# Designing a minibinder for a Streptomyces cyclase/dehydrase

How does a small helical protein cover an oily surface while satisfying the polar groups around it? This site on a cyclase/dehydrase from an unclassified Streptomyces offers leucine, methionine and tryptophan side chains, bordered by acidic loops and exposed backbone.

The target sequence: MNAKMTDMRAVRAHTTAPGVDPDRLWSLLTAGTELPAVCDQVLAVAPGPDGRQHWRVLLNGSEVEWEQTTRPRGPDRLDFEQVTGDLAELRGAWSLDGGRLDLALEFHLGVDGLAPLLDPMWTQSLRAFADSLVRGVAGAAAHDPEAQTP

The starting binder, 65 residues with three helices: MRRRRRRIRRKIRRIKKLLDPYSLDEIAEFMLNDMSPEEAEEVIDDLIEFYKMLKEEEEEEEEEE

Backbone model:
């Protein structure tokens, strides 16, 4: 019985990304420090050792934190994976294709028998976060974002 | 064993954090409206066990303080 791998949940979000500059997009995501300015649920992204990033994110009024590694996978894809954090497992992928930006998240809460209760609630929260993040990132990575600064 | 207790303590903290955004009323409403009775019974049992473990952990923290 290998319950760990069968407990992963998935969330996908996407947005149209006309005029996204790929270099700006990947620079934004790998540096991370400007992400709080483009997504209000991201409270902080701080650089750490060995290229890790420490994320603090507001989900349902709770601060969820994790450290992740980030790995480019060619010109159109960026993977990341939690090293440690509040969830038992979290990983994801950014991909840019044909003017569309996608974010896929997979996670395992690590709550055993409470999963039927918490998985739907947290999937809903992570879906909303992914939707907000993908839109904010696409807007910020657009070629002429300075004319649109609020 | 000390390894087992550390693992249990970490799990309790995780579950506490992930439950914290939701009131008992919200949890009860979800269980009544969005779960089968069979799932709800199992979840109730697990919630009771969790709160027992949480109470034990909080008592240990008070003794350490």
């Amino acid at each position: 019985m290998n319950a760990k791998m069968t407990d992963m949940r998935a969330v996908r979000a996407h947005t149209t990304a006309p005029g996204v500059d790929p270099d700006r997009l990947w620079s934004l995501l790998t540096a991370g420090t400007e992400l709080p300015a483009v997504c209000d649920q991201v409270l902080a992204v701080a650089p750490g050792p060995d290229g890790r990033q420490h994320w603090r994110v507001l989900l349902n009024g709770s601060e969820v934190e994790w450290e992740q590694t980030t790995r480019p996978r060619g010109p159109d894809r960026l993977d990341f994976e939690q090293v440690t954090g509040d969830l038992a497992e979290l990983r994801g992928a950014w991909s840019l294709d044909g003017g569309r930006l996608d974010l896929a998240l997979e996670f395992h809460l690590g709550v055993d028998g409470l999963a039927p209760l918490l998985d739907p609630m947290w999937t809903q929260s992570l879906r909303a976060f992914a939707d907000s993040l993908v839109r904010g990132v696409a807007g910020a990575a657009a070629h002429d974002p300075e004319a649109q600064t609020p | 064993m000390r390894r087992r207790r550390r693992r249990i303590r970490r799990k309790i903290r995780r579950i506490k954090k992930l439950l914290d955004p939701y009131s008992l009323d919200e949890i009860a409403e979800f269980m009544l409206n969005d779960m089968s009775p069979e799932e709800a019974e199992e979840v109730i049992d697990d919630l009771i066990e969790f709160y027992k473990m949480l109470k034990e952990e909080e008592e240990e923290e008070e003794e350490e303080e």

All structures and outcomes here come from prediction, and none has been measured in the laboratory. Each round makes substitutions in the binder's parent sequence, the best design so far, and is compared with it.

## The hydrophobic patch and its rim

What does Leu19Thr + Leu47Trp do to the starting design? Computed binding goes down sharply. In the parent, Leu19 of helix 1 rests on the target's Leu118, and Leu47 of helix 3 on its Leu114 and Leu117. The variant has no reliable placement. Threonine may offer too little hydrophobic surface, or tryptophan too much bulk.

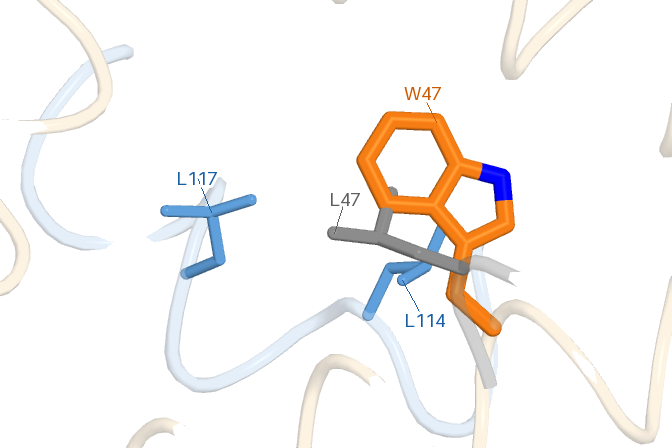
Leu47Trp beside target Leu114 and Leu117, with the old side chain gray, the new one orange and the target's residues blue. In every panel, a dashed line is a polar contact in that particular model; only those that persist from model to model count as bonds in the text.

How does Lys11Ala + Phe30Met fare? It is expected to be a weaker binder. Methionine, in helix 2, meets the same target residues as Phe30: Leu117, Pro120 and Met121. Alanine, in helix 1, gives up Lys11's salt bridge to the target's Asp112, a plausible source of the loss.

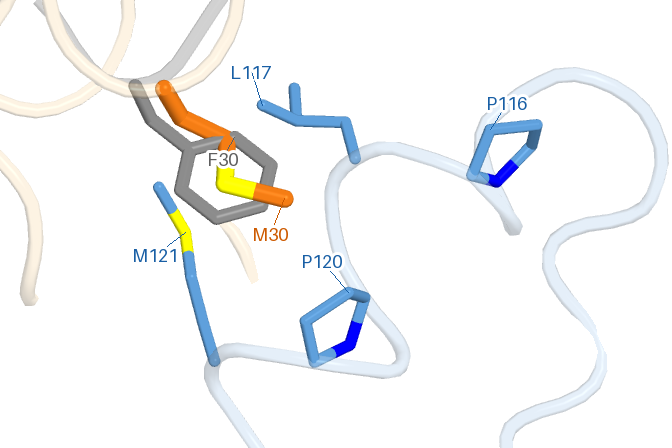
Phe30Met with target Leu117, Pro120 and Met121.

What follows from Arg14Tyr + Tyr22Leu + Phe50Met? The set is expected to reduce affinity greatly. In the parent, Arg14 of helix 1 hydrogen-bonds to the backbone of target Asp86 and lies against Ala88 and Gly110. Tyr22, in the following loop, hydrogen-bonds to target Asn60 and covers Met121 and Trp122, while Phe50 of helix 3 makes no lasting contact. The variant cannot be placed with confidence, so the cause stays open.

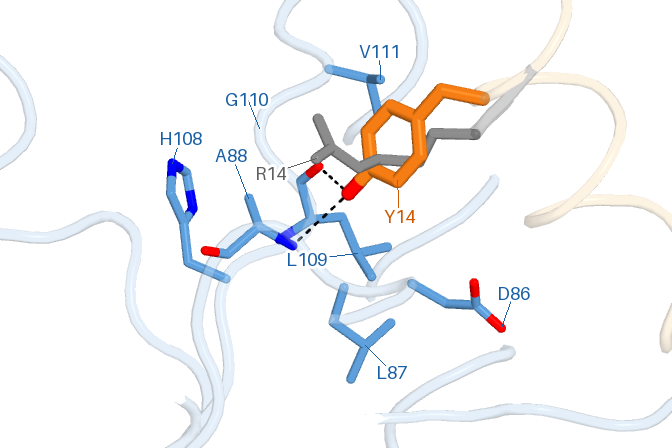
Arg14Tyr near target Asp86, Ala88 and Gly110.

And Ile27Met + Asp46Glu? Computed binding goes up, and this becomes the parent sequence. In helix 2, Met27 keeps isoleucine's contact with target Leu117 and also reaches Met121. In helix 3, Glu46 sits against target Gly113 and Leu114, as aspartate did.

Elsewhere, binder Leu18 gains Val111 and binder Asp20 hydrogen-bonds to Ser62. Arg14 loses its Asp86 hydrogen bond and Gly110 contact, and Ile15 leaves Leu114. Methionine's longer reach may help, but neither substitution is tested alone.

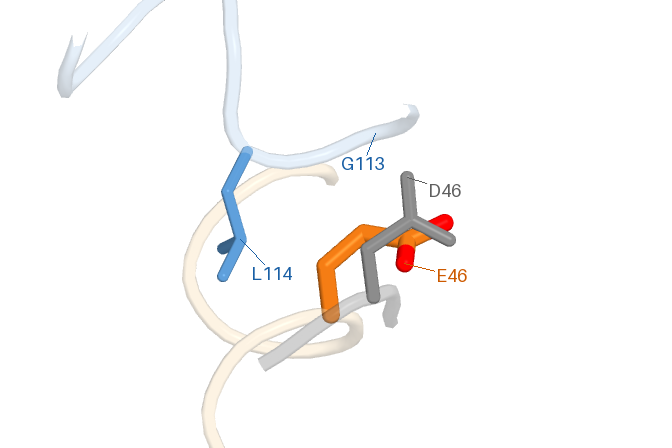
Asp46Glu beside target Gly113 and Leu114.

Where does Lys11Arg + Phe30Leu take this parent? It is expected to be a weaker binder. Arg11 preserves the salt bridge to target Asp112, but Leu30 touches only Leu117, giving up Pro120 and Met121. The recently gained Val111 and Ser62 contacts disappear, although others return, including Arg14's hydrogen bond. Thinner coverage at position 30 could matter, as could the changed shape at 11.

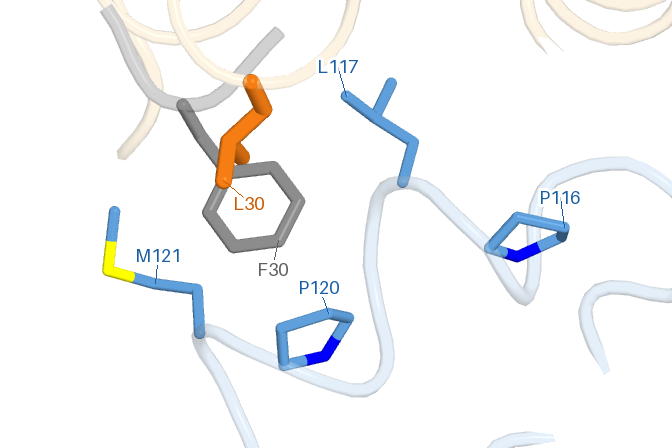
Phe30Leu with target Leu117, Pro120 and Met121.

## Helix 1 and its neighbors

What happens with Ile15Thr + Leu18Gln + Pro21Val, all in helix 1? Together they are expected to enhance affinity, and all three are carried forward. Thr15 retains isoleucine's contact with target Val111. Gln18 gives up Val111 but keeps leucine's packing on Leu109 and Trp122 and its backbone hydrogen bond to Trp122. It also adds hydrogen bonds to the backbone of Asp86 and Leu109. Glutamine plausibly suits this spot because its stem can pack while its amide satisfies exposed backbone.

Val21 trades proline's contact with target Ser62 for Leu59, keeping Trp122 and a backbone hydrogen bond to Asn60. Binder Arg14 now lies against Asp86 and Leu87, and Phe50 reaches Leu114, while Asp20 loses a hydrogen bond to Ser62 and Tyr22 leaves Leu118. The credit belongs to the set.

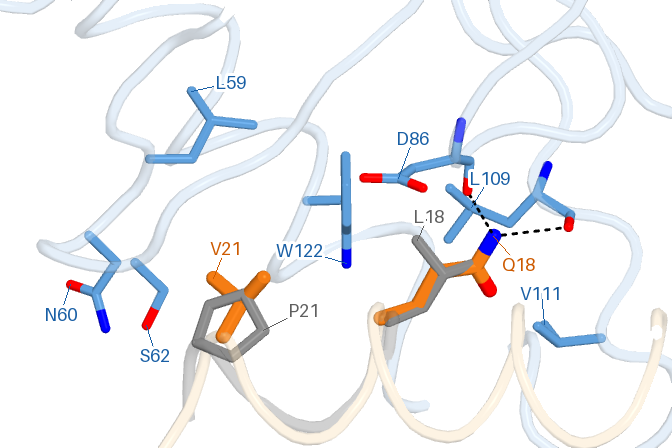
Leu18Gln and Pro21Val among target Leu59, Asn60, Asp86, Leu109 and Trp122.

What about Glu26Asp + Phe30Tyr, both in helix 2? Computed binding goes down steeply, and no dependable complex emerges. The parent's Glu26 hydrogen-bonds to target Asn60, which the shorter aspartate may not reach. Tyrosine might also bring an unsatisfied hydroxyl to the nonpolar surface of Leu117, Pro120 and Met121 that Phe30 covers.

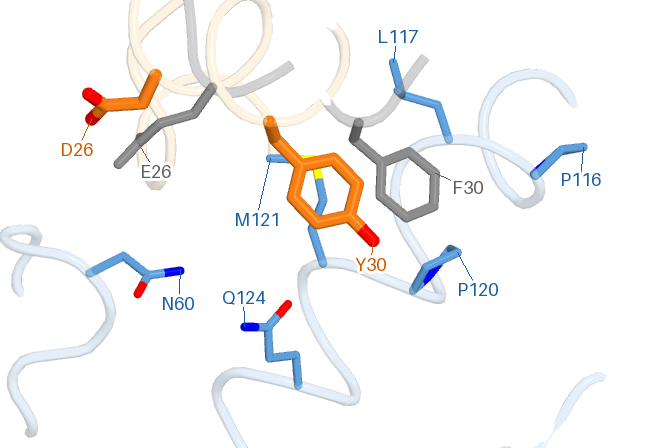
Phe30Tyr and Glu26Asp near target Asn60, Leu117, Pro120 and Met121.

How does the binder respond to Arg14Lys + Leu19Ala? It is expected to be a much weaker binder, and its position becomes uncertain. Lysine keeps the charge but lacks the flat guanidinium of Arg14, which lies along target Asp86, Leu87 and Ala88. Alanine removes most of the side chain that meets Leu118. Either could be costly, and both positions also changed in earlier large losses.

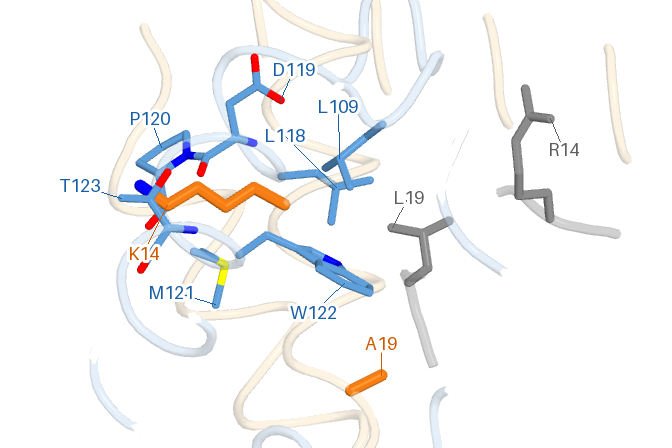
Arg14Lys and Leu19Ala laid onto the parent's pose, near target Leu109, Leu118 and Trp122.

## The loop after helix 1 and the surrounding helices

What comes of Leu19Met + Tyr22Phe + Leu47Arg? These are expected to reduce affinity severely, and the model finds no convincing arrangement. The parent's Tyr22 packs against target Asn60, Met121 and Trp122, hydrogen-bonding to Ser125 and the backbone of Met121 and Trp122. Phenylalanine lacks its hydroxyl, and methionine reshapes the side chain facing Leu118. Arginine puts a charge where Leu47 meets Leu114 and Leu117, a chemically likely problem, though not an isolated one.

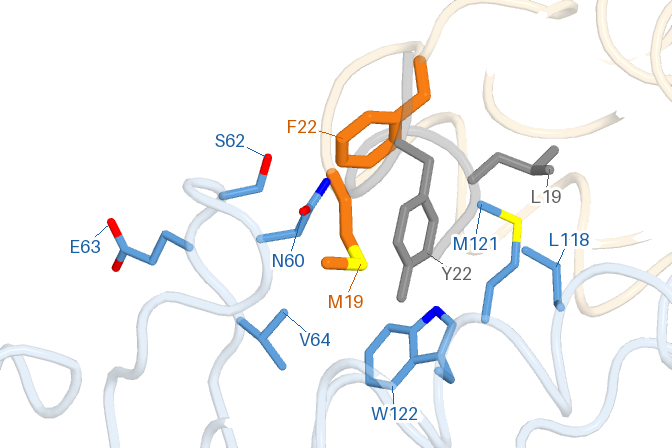
Tyr22Phe and Leu19Met laid onto the parent's pose, near target Asn60, Leu118, Met121 and Trp122.

What is the effect of Tyr22Asn + Glu26Met + Glu46Met? Computed binding goes down a long way, and the binder sits differently. Asn22 holds none of tyrosine's contacts. Met26 abandons the hydrogen bond to target Asn60 for one involving backbone at Ser62, and packs against Val64, Asp86 and Trp122. Met46 keeps Leu114 but loses Gly113. Removing the ring at 22 may release the original arrangement, and the new contacts evidently do not compensate.

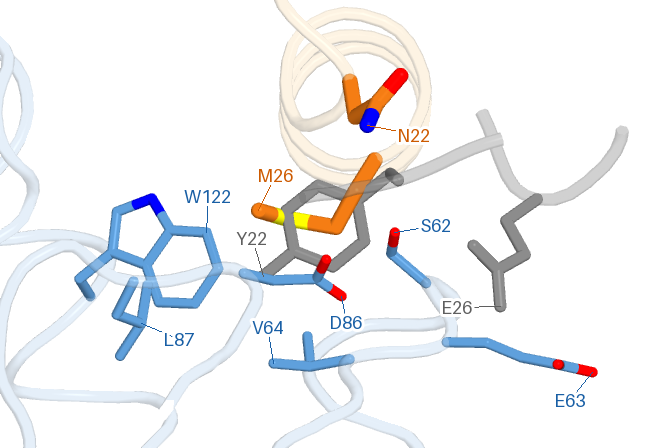
Glu26Met and Tyr22Asn, with the old binder laid onto the new pose, near target Ser62, Val64, Asp86 and Trp122.

How about Tyr22Phe + Asp25Gly + Met35Tyr? The variant is expected to be a weaker binder. Phe22 keeps tyrosine's packing and adds target Leu118, but loses the hydrogen bonds. Position 25 has no lasting target contact either way, though glycine could loosen helix 2. In the next loop, Tyr35 hydrogen-bonds to the backbone of target Pro116 and Leu117, but keeps only Pro116 of the residues methionine packed against. Any of these changes might contribute.

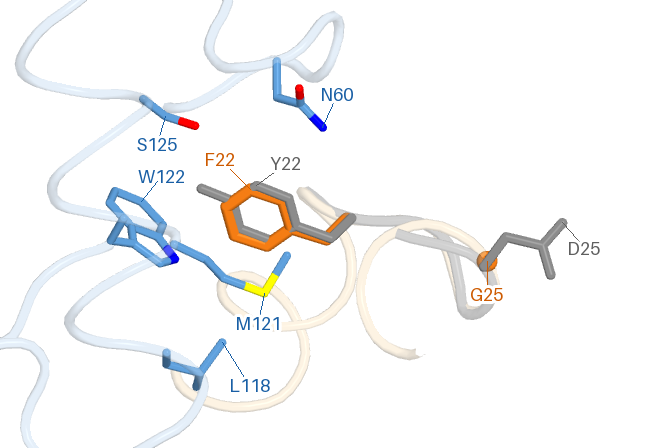
Tyr22Phe and Asp25Gly, with target Asn60, Leu118, Met121, Trp122 and Ser125.

## Around target Leu114 and Leu117

What does Phe30Val + Glu46Gln change? Computed binding stays about level, and the parent is kept. Val30 holds target Leu117 and Met121 but loses Pro120. Gln46 sits on Gly113 and Leu114 as glutamate did, while binder Phe50 slips off Leu114. Neither the ring at 30 nor the charge at 46 appears essential. The losses in rounds 2 and 5 may therefore involve Lys11 or the particular shapes tried at 30.

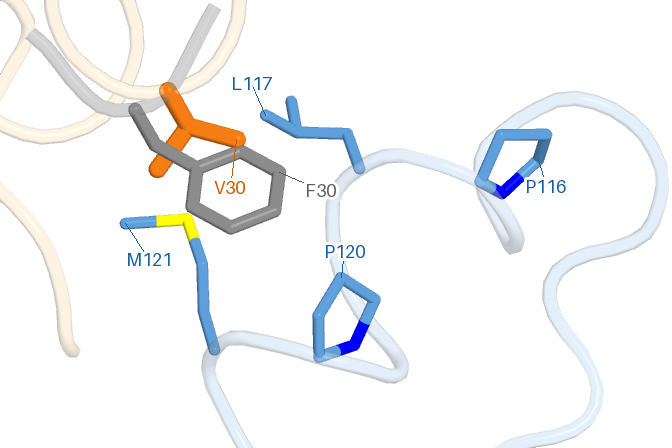
Phe30Val with target Leu117, Pro120 and Met121.

And Val43Ala + Glu46Gln, both in helix 3? The pair is expected to leave affinity essentially unchanged, so the parent stands. Val43 rests on target Leu117, whereas alanine only grazes Leu114 and Leu117. Gln46 again keeps glutamate's contacts, and binder Val21 loses Leu59. Position 43 seems to contribute little.

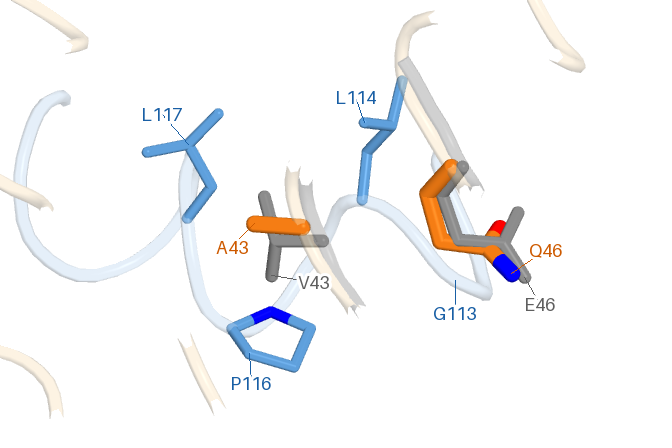
Glu46Gln and Val43Ala near target Gly113, Leu114 and Leu117.

Where does Tyr22Lys + Met27Lys + Phe50Arg lead? Computed binding goes down drastically, with no trustworthy placement. In the parent, these positions cover target Met121 and Trp122, Leu117 and Met121, and Leu114, respectively. Each now carries a positive charge, and stripping water from such groups to bury them against nonpolar side chains is probably too costly.

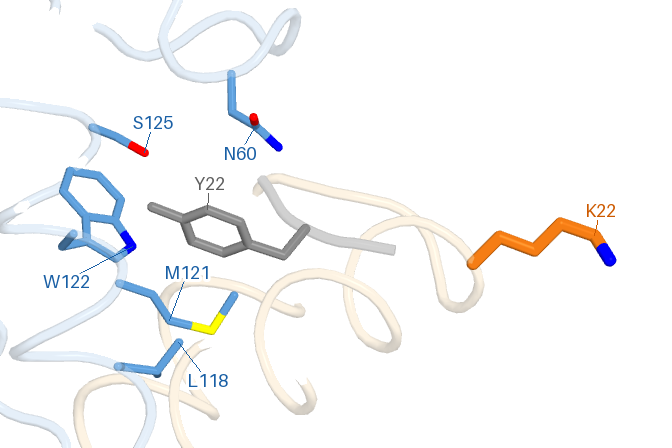
Tyr22Lys laid onto the parent's pose, near target Asn60, Met121, Trp122 and Ser125.

## Around target Asn60 and Trp122

How does Val21Leu + Met27Leu + Leu32Ala compare? It is expected to bind about as well as the parent, which remains in place. Leu21 keeps valine's contacts and adds target Ser62 and Val64. Leu27 covers Leu117 and Met121 as methionine did, and position 32 in helix 2 has no stable target contact before or after. Extra contacts need not bring a net gain.

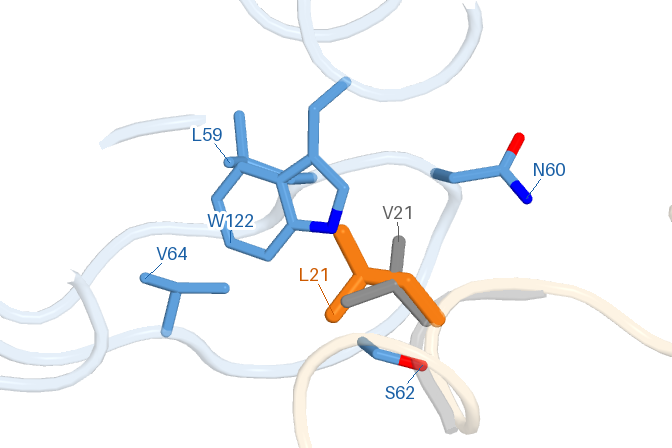
Val21Leu among target Leu59, Asn60, Ser62, Val64 and Trp122.

What does Asp20Asn + Tyr22Phe do? Computed binding hardly moves, and the parent is retained. In helix 1, Asn20 makes a backbone hydrogen bond with target Ser62, which aspartate only brushed. Phe22 again loses tyrosine's hydrogen bonds while keeping its packing and adding Leu118. Binder Lys17 gains a salt bridge to Glu65. The ring at 22 seems to matter more than the hydroxyl, although the new polar contacts could mask a cost.

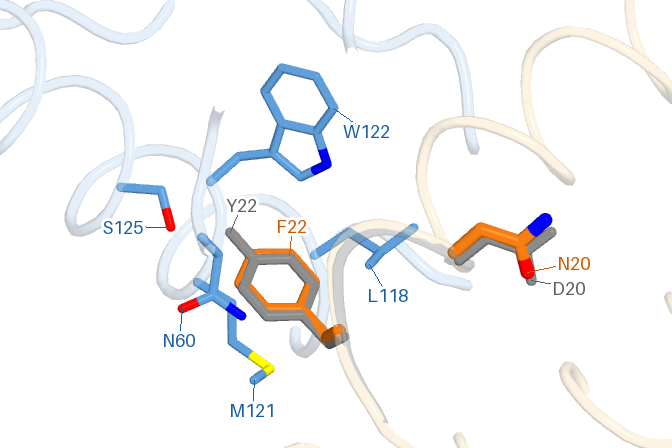
Tyr22Phe and Asp20Asn, with target Asn60, Leu118, Met121, Trp122 and Ser125.

## The whole interface

The best design comes from round 6 and carries Ile15Thr + Leu18Gln + Pro21Val + Ile27Met + Asp46Glu. Its interface is confidently modelled, and it is expected to be a stronger binder than the starting design.

Its sequence: MRRRRRRIRRKIRRTKKQLDVYSLDEMAEFMLNDMSPEEAEEVIDELIEFYKMLKEEEEEEEEEE

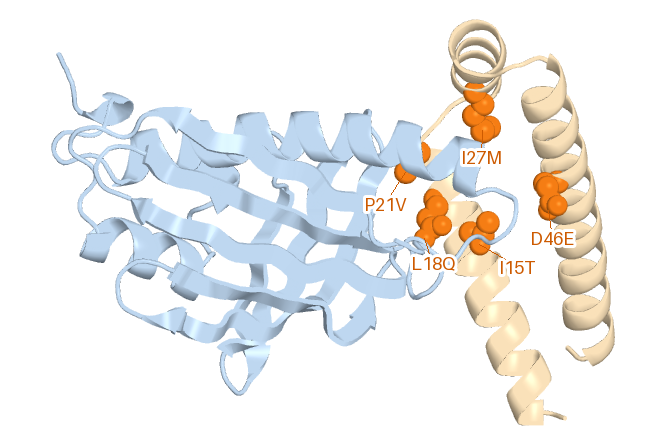
The final complex, with the target pale blue, the binder pale orange and side chains that differ from the start as orange spheres.

So what does this target want? The predictions favor nonpolar cover for its Leu114, Leu117, Leu118, Met121 and Trp122. On the binder, that means leucine at 19 and 47, an aromatic ring at 22, methionine or leucine at 27, phenylalanine or valine at 30, and valine or leucine at 21. Around the rim, they favor Gln18 for the backbone of target Asp86 and Leu109, Arg14 along Asp86 to Ala88, and Glu26 toward Asn60. Lys11 and Lys17 supply partners for the target's Asp112 and Asp86. Binder positions 20, 32, 43 and 46 appear more forgiving.

Since every round combines substitutions, these preferences are inferences. The predictions argue against putting positive charges on the hydrophobic patch, removing the ring at 22, or replacing Arg14, Leu19, Glu26 or Leu47, each of which changed only in variants with large computed losses.